Tuning a nanobody against a bacterial DUF4440 protein

The starting design is a nanobody that sits against a bacterial DUF4440 domain-containing protein mainly through its CDR2 loop, with help from CDR1 and the framework. All the structures and binding outcomes here come from computation, not from experiment.

Target sequence: MNESSSAFQQIVDAYRAAVLAKDIEAFVALYHDDVHVFDMWGAISLRGSAAWRAMAADWFGSLGSETVVVDAVQVESTQAADLAFGHALLTFTARASDGTVLRSLVNRVTMGLRREDGIWRVVHQHTSAPIEPGSLKAILQPAG

Starting nanobody: EVQLVESGGGLVQAGGSLRLSCVASGIPIFEGGNAWYRQPPGNERDWVATILMFFTSRADSVKGRFTVSRDNAKNTLYLQMNSLEPEDTATYYCWDDDNKIWGQGTLVTVSS

Predicted complex (target, then binder):
Amino acid sequence: MNESSSAFQQIVDAYRAAVLAKDIEAFVALYHDDVHVFDMWGAISLRGSAAWRAMAADWFGSLGSETVVVDAVQVESTQAADLAFGHALLTFTARASDGTVLRSLVNRVTMGLRREDGIWRVVHQHTSAPIEPGSLKAILQPAG
Amino acid sequence: EVQLVESGGGLVQAGGSLRLSCVASGIPIFEGGNAWYRQPPGNERDWVATILMFFTSRADSVKGRFTVSRDNAKNTLYLQMNSLEPEDTATYYCWDDDNKIWGQGTLVTVSS
């Protein structure tokens, strides 16, 4: 039995866990201090762990009693000794405290990773949703 | 009957905090977009903060001081206001984008 998860898969798993727990410190710890994020929401980019921590605090703080489950599909990555990149489709599902599904969203994520002192961290994250050409609206629930 | 009802306003000293609530009836508030606006005395209604599916945003003037959130169990939108300044004095309104409705407003007065 051979199994080892890629650096990207390990980051995705830790991301899911931190989001589910609404654990800001665990979430930010996945990222390099100089991370550069092209987030699909809001500003054209965010630079640095302080700005990214502020985003996480706003997000997790806005959820009240809700939790968010993150599921990844179409996970692919390329990994060298100290550099990696990967991409996936992420489904975010907000649930009430009783488990009721409230809303969901799918985005595409790409992450660049660097290993320093044995630790993989995200140095770049890019998320997006496709834009419907006719309406110019984001497609947040693709078919299926 | 579809309604939004704000509460939690009042008189507070500068530097203080308030938590505003907006209770929705006849509609769920957890699916779409909701926002807080405010109308200072004698002025236009200004955007304060928005909460969408998985994103929140707020005006530069309240960054770091105000936080928007929702609680689906109570069908309630919240605005946590910290480090209040006299310039925050206004009537605060909640807005539901899906149904295009406003609440009645709640007055916040910040004294120096």

Residues are numbered sequentially along each chain, not by an antibody scheme. In the binder's CDR2, F54 lies against the target's strand residues V68, F92, A94, R103, S104 and L105. Next to it, M53 makes a backbone hydrogen bond to target R103 and rests on R103 and L105. Binder L52 and F55 meet target W41, and binder R58 forms a salt bridge with target D58, on a helix.

From CDR1, F30 leans on target L102. In the framework, S69 touches target S62, N72 hydrogen-bonds to target E66 and touches L102, and R70 puts its positive charge near that of target R103. Each trial alters the best design so far, called the parent, and is judged against it.

Trial 1 makes M53->W + F55->M + T56->N, and the result is predicted to bind worse. The variant has no reliable modelled position on the target, so only the old contacts can guide us. Tryptophan may be too bulky beside target R103 and L105, and methionine takes away the ring that met target W41 and G42.

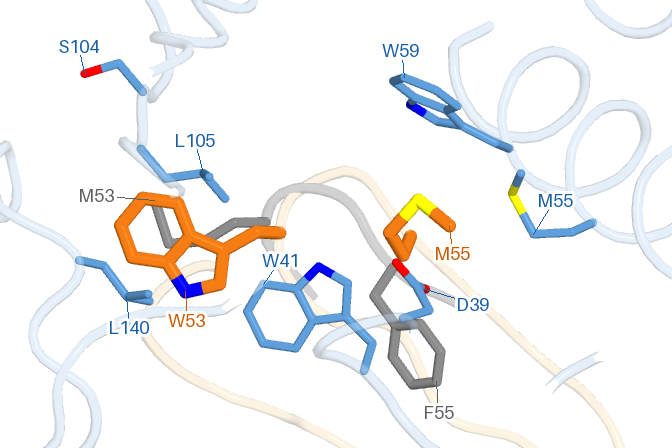
Binder changes M53->W + F55->M near target W41, S104 and L105, with old side chains in gray, new ones in orange and target residues in blue. Only one of the repeated predictions is pictured each time, with dashes for its possible hydrogen bonds; a bond that most other predictions lack is treated as absent in the text.

Trial 2, F30->N + M53->E + F54->L, gives a large predicted loss. No convincing complex emerges. Greasy side chains that covered target L102 and L105 become polar or charged, and so costlier to bury, while the binder's F54 ring gives way to something smaller. Any of these could contribute.

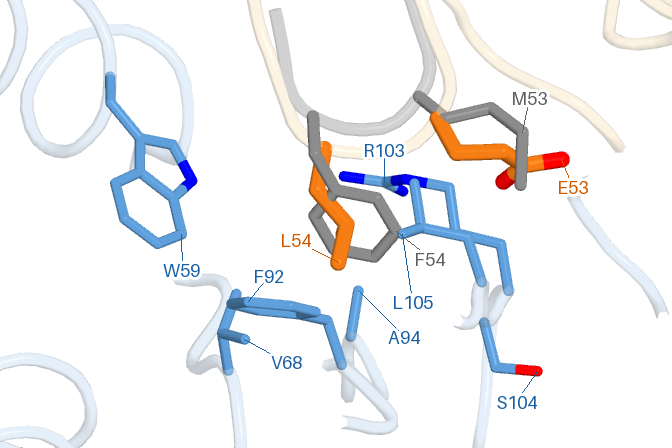
Binder changes F54->L + M53->E, with target V68, F92, R103 and L105.

With L52->D + F54->Y, trial 3 is far less likely to bind, by the model. Its placement is uncertain, but aspartate would bring a charge to where leucine touched target W41. Tyrosine keeps the ring at binder position 54 but adds a hydroxyl, which may find no partner among target V68, F92 and L105.

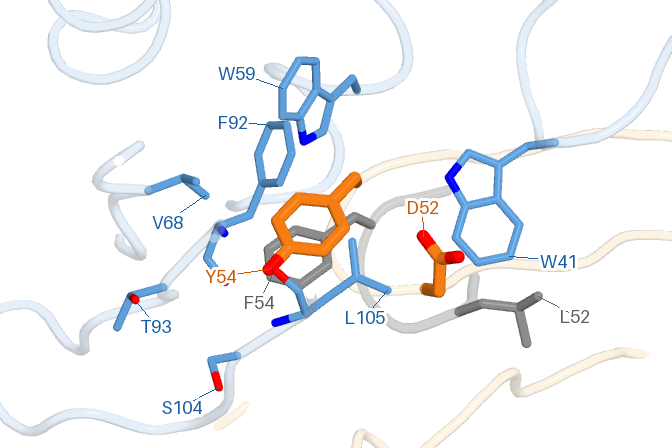
Binder changes F54->Y + L52->D, with target W41, V68, F92 and L105.

Trial 4 tries F54->Y + F55->W and is expected to be a much weaker binder. Both positions stay aromatic, yet the nanobody no longer settles into a clear position. Aromatic character alone seems insufficient: size and polarity probably matter too, against the target's strands, beside its W41, or both.

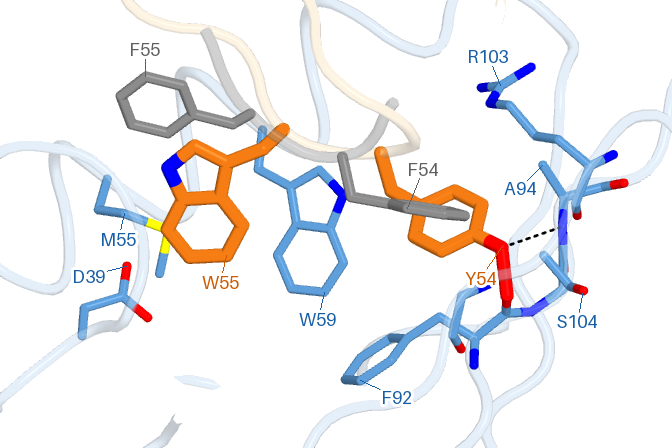
Binder changes F54->Y + F55->W, with target W59, F92, A94 and L105.

In trial 5, F54->D + F55->N is predicted to weaken binding greatly. The new contacts cannot be read with confidence. Short polar side chains are unlikely to replace the surface that the phenylalanines laid against target F92, L105 and W41, and aspartate would have to shed water to enter a largely nonpolar site.

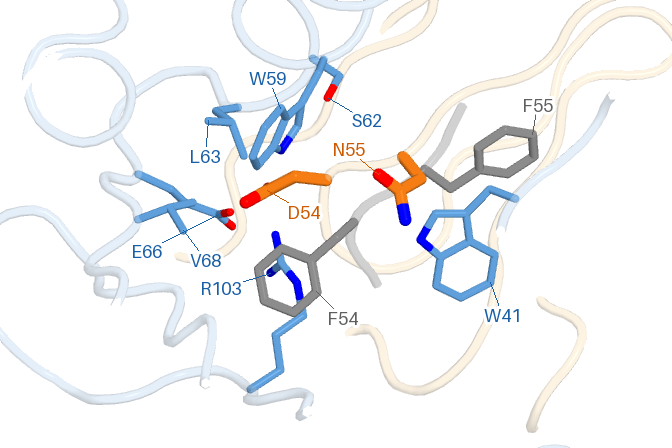
Binder changes F54->D + F55->N, laid onto the parent's pose, with target W41, W59, V68 and R103.

Trial 6 pairs F54->L + F55->S and is predicted to bind far worse. It also lacks a dependable bound structure. Leucine is hydrophobic but has no broad, flat face to offer the target's strands, and serine would probably leave target W41 less covered.

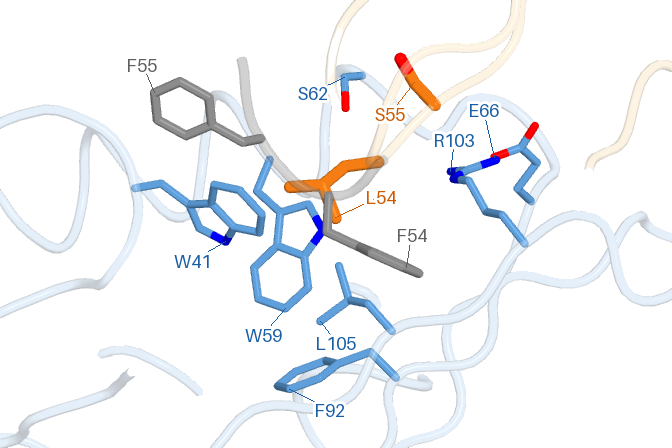
Binder changes F54->L + F55->S, with target W41, W59, F92 and L105.

F30->V + F54->L, in trial 7, brings a large predicted loss. The complex is again unresolved, though valine may be too short to reach target L102. Leucine at binder position 54 has now fared badly with several different companions, which casts suspicion on it without testing it alone.

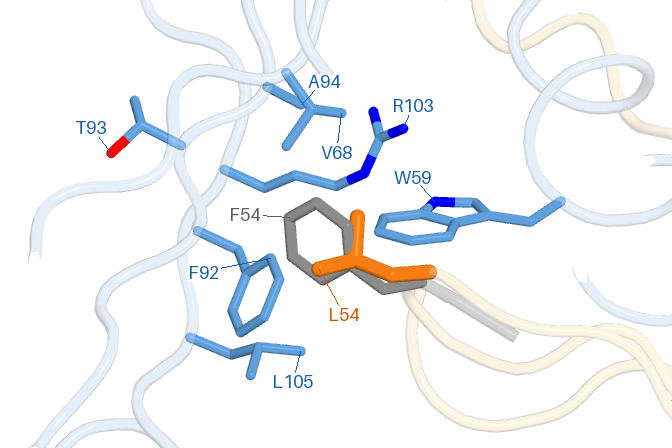
Binder change F54->L, with target V68, F92, A94 and L105.

Trial 8 introduces E31->F + M53->I, making the nanobody much less likely to bind, by the model. There is no trustworthy arrangement to inspect. Binder E31 only grazed target L102, and a large ring may not fit there. Isoleucine branches right next to the backbone, which could disturb the hydrogen bond from binder position 53 to target R103.

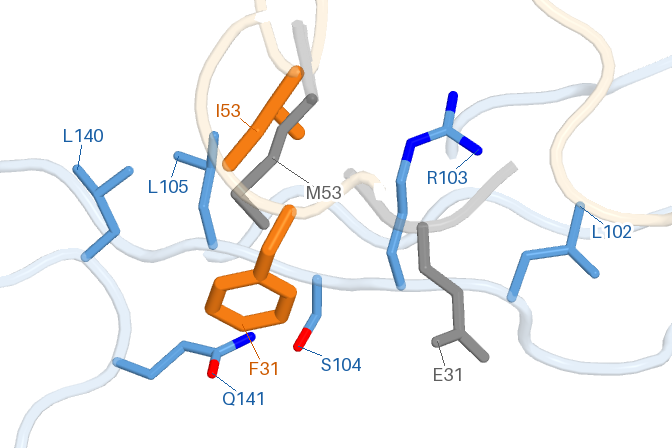
Binder changes M53->I + E31->F, with target L102, R103, S104 and L105.

Trial 9, M53->L + F55->Y + S57->A, is expected to be a weaker binder. These are mild substitutions, and without a well-defined complex the contacts do not explain the result. Tyrosine's hydroxyl might sit poorly near target W41 and G42, or binder S57, which had no lasting contact with the target, might help shape the loop.

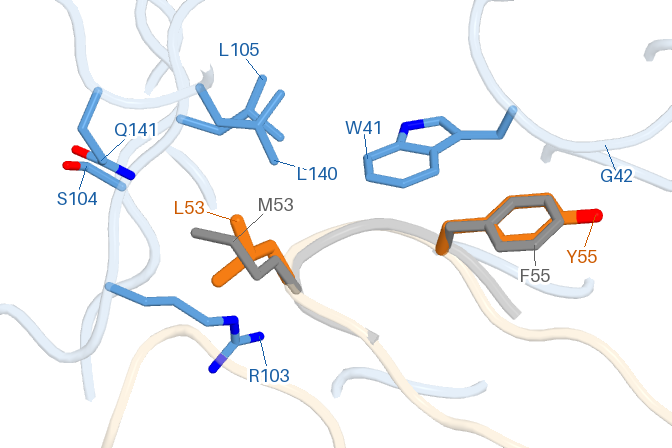
Binder changes M53->L + F55->Y, with target W41, G42, R103 and L105.

For trial 10 the changes are I51->L + R58->P, and they are predicted to weaken binding. Where this variant sits is unclear. Binder I51 only brushed target S62, but R58 paired with target D58. Proline removes that charge and restricts the backbone, so it is a plausible cause.

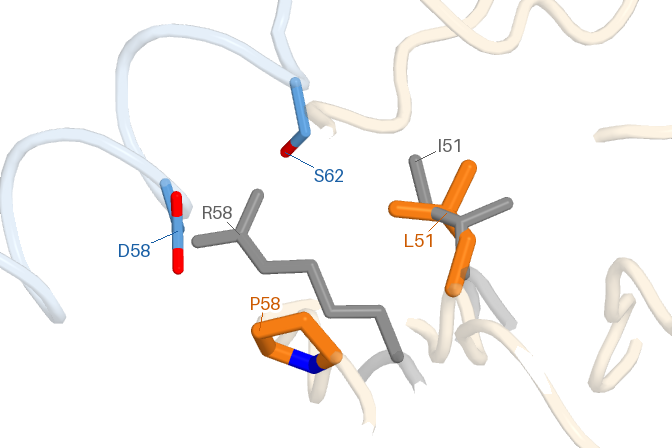
Binder changes R58->P + I51->L, with target D58 and S62.

Trial 11 combines L52->G + M53->L + T56->V and is predicted to bind better. Binder L53 keeps the backbone hydrogen bond to target R103 and still lies against R103 and L105. V56 now presses on target D58, which threonine hardly reached, and binder F54 adds a contact with target T93. In exchange, G52 gives up leucine's contact with target W41, and F55 loses target G42.

Valine is about the size of threonine but wholly nonpolar, so it may sit more snugly against the helix, while glycine may let the loop adjust. No single change can be given the credit. All three are carried forward in the new parent.

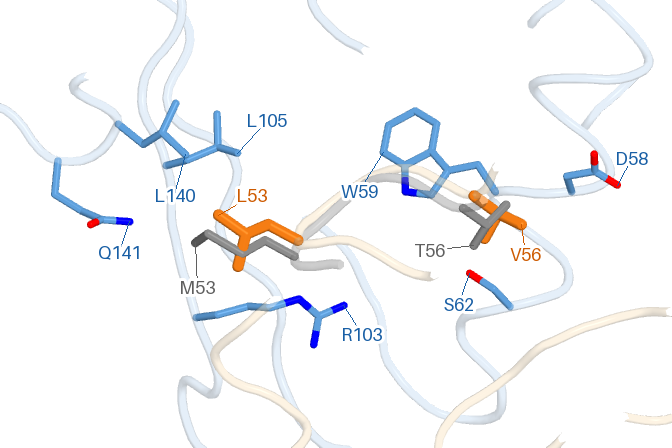
Binder changes M53->L + T56->V, with target D58, S62, R103 and L105.

Trial 12 adds E31->N + R58->K, for a predicted gain. Binder K58 preserves the salt bridge to target D58, as suits another long, positive side chain. N31 skims target L102, where glutamate skimmed both L102 and R103. Such similar contacts do not explain the improvement. Both changes are kept, and this design becomes the parent.

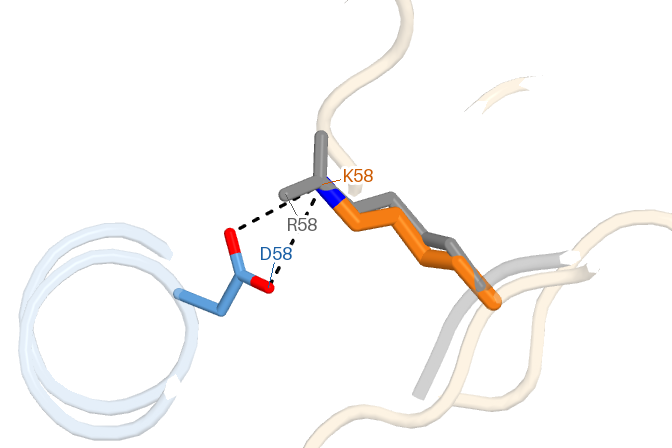
Binder change R58->K, with target D58.

In trial 13, L53->V + F54->M + F55->H leaves the design less likely to bind, by the model. Binder V53 still touches target R103 and L105 but loses the backbone hydrogen bond, in keeping with the concern about branching raised by isoleucine. H55 stays against target W41.

The parent's F54 by now reaches target W59 as well as the strands. Methionine retains W59, F92 and L105 and gains a backbone hydrogen bond to W59, but lets go of target V68, T93, A94, R103 and S104. A flexible chain seems to fill this site less completely than the ring does. The parent stays.

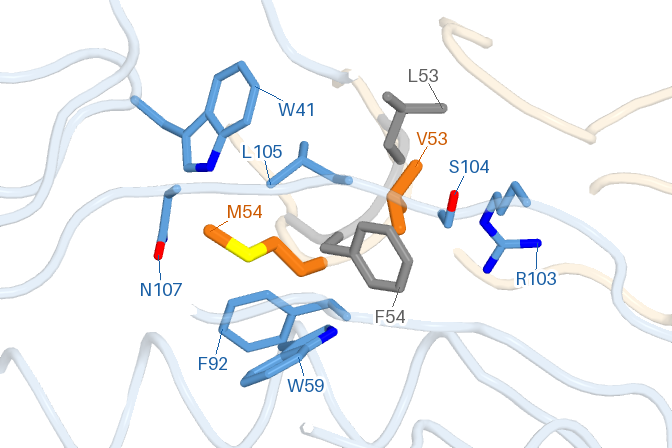
Binder changes F54->M + L53->V, with target W59, F92, R103 and L105.

Trial 14, F30->L + I51->H, is predicted to bind much worse. In the parent, I51 has come to rest on target S62. Histidine keeps that contact and adds a hydrogen bond to the S62 backbone, and binder R70 gains a salt bridge with target E66. However, L30 no longer holds onto target L102, L53 stops packing against target R103, and R70 loses the backbone-to-backbone hydrogen bond it makes with target S62 in the parent. The new polar links apparently do not repay these losses, and neither change is kept.

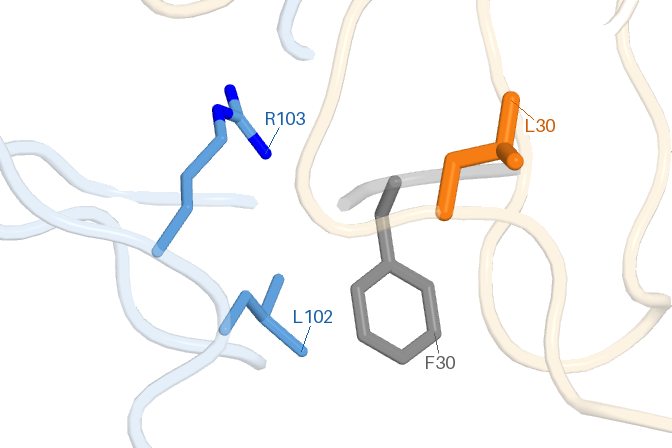
Binder change F30->L, with target L102 and R103.

Trial 15 makes F54->V + F55->I, and the outcome is a large predicted loss. The model cannot place this variant with confidence. Both side chains remain hydrophobic, but they are smaller and branched near the backbone, and probably cannot reach across the target's strands or cover its W41 as the rings did. The parent is unchanged.

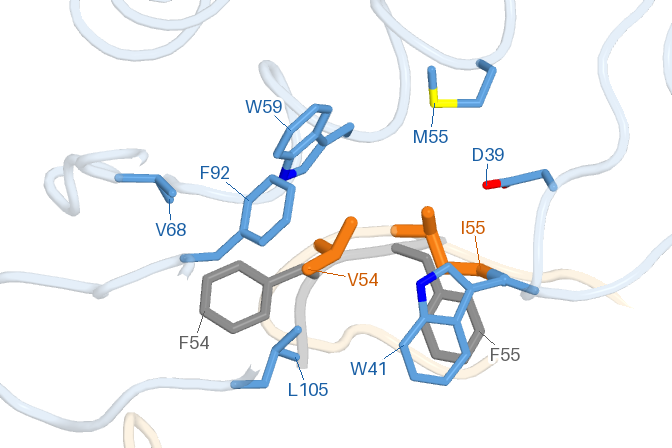
Binder changes F54->V + F55->I, with target W41, W59, V68, F92 and L105.

The best design overall is the one from trial 12, carrying L52->G + M53->L + T56->V together with E31->N + R58->K. It is predicted to bind far better than the starting nanobody, and its interface is modelled with confidence.

Final nanobody: EVQLVESGGGLVQAGGSLRLSCVASGIPIFNGGNAWYRQPPGNERDWVATIGLFFVSKADSVKGRFTVSRDNAKNTLYLQMNSLEPEDTATYYCWDDDNKIWGQGTLVTVSS

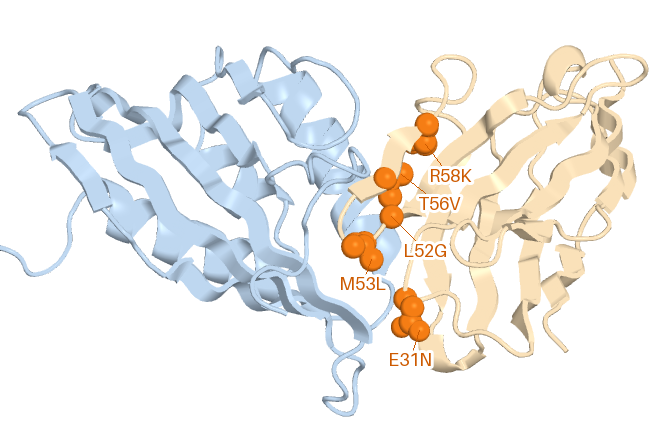
The whole final complex, with the target in pale blue, the binder in pale orange and the side chains that differ from the start as orange spheres.

Against this target, the predictions favor a phenylalanine at binder position 54, spread over the largely hydrophobic site around target W59, V68, F92, A94 and L105. Every variant that replaced it was predicted to bind worse, as was every variant that replaced binder F55, on target W41, or binder F30, on target L102. Those replacements always came with other changes, so the case rests on a repeated pattern.

Around those rings, the predictions favor leucine at binder position 53, with its backbone bonded to target R103, a small nonpolar valine at 56, and a positive side chain at 58 to pair with target D58. Glycine is accommodated at binder position 52 and asparagine at 31. The best design also has binder I51, S69 and R70 against target S62, and binder N72 bonded to target E66.

The things to avoid, by the model, are shrinking the phenylalanines or making them polar, putting a charged, very bulky or beta-branched residue at 53, placing proline at 58, and trading established packing and backbone hydrogen bonds for new polar contacts.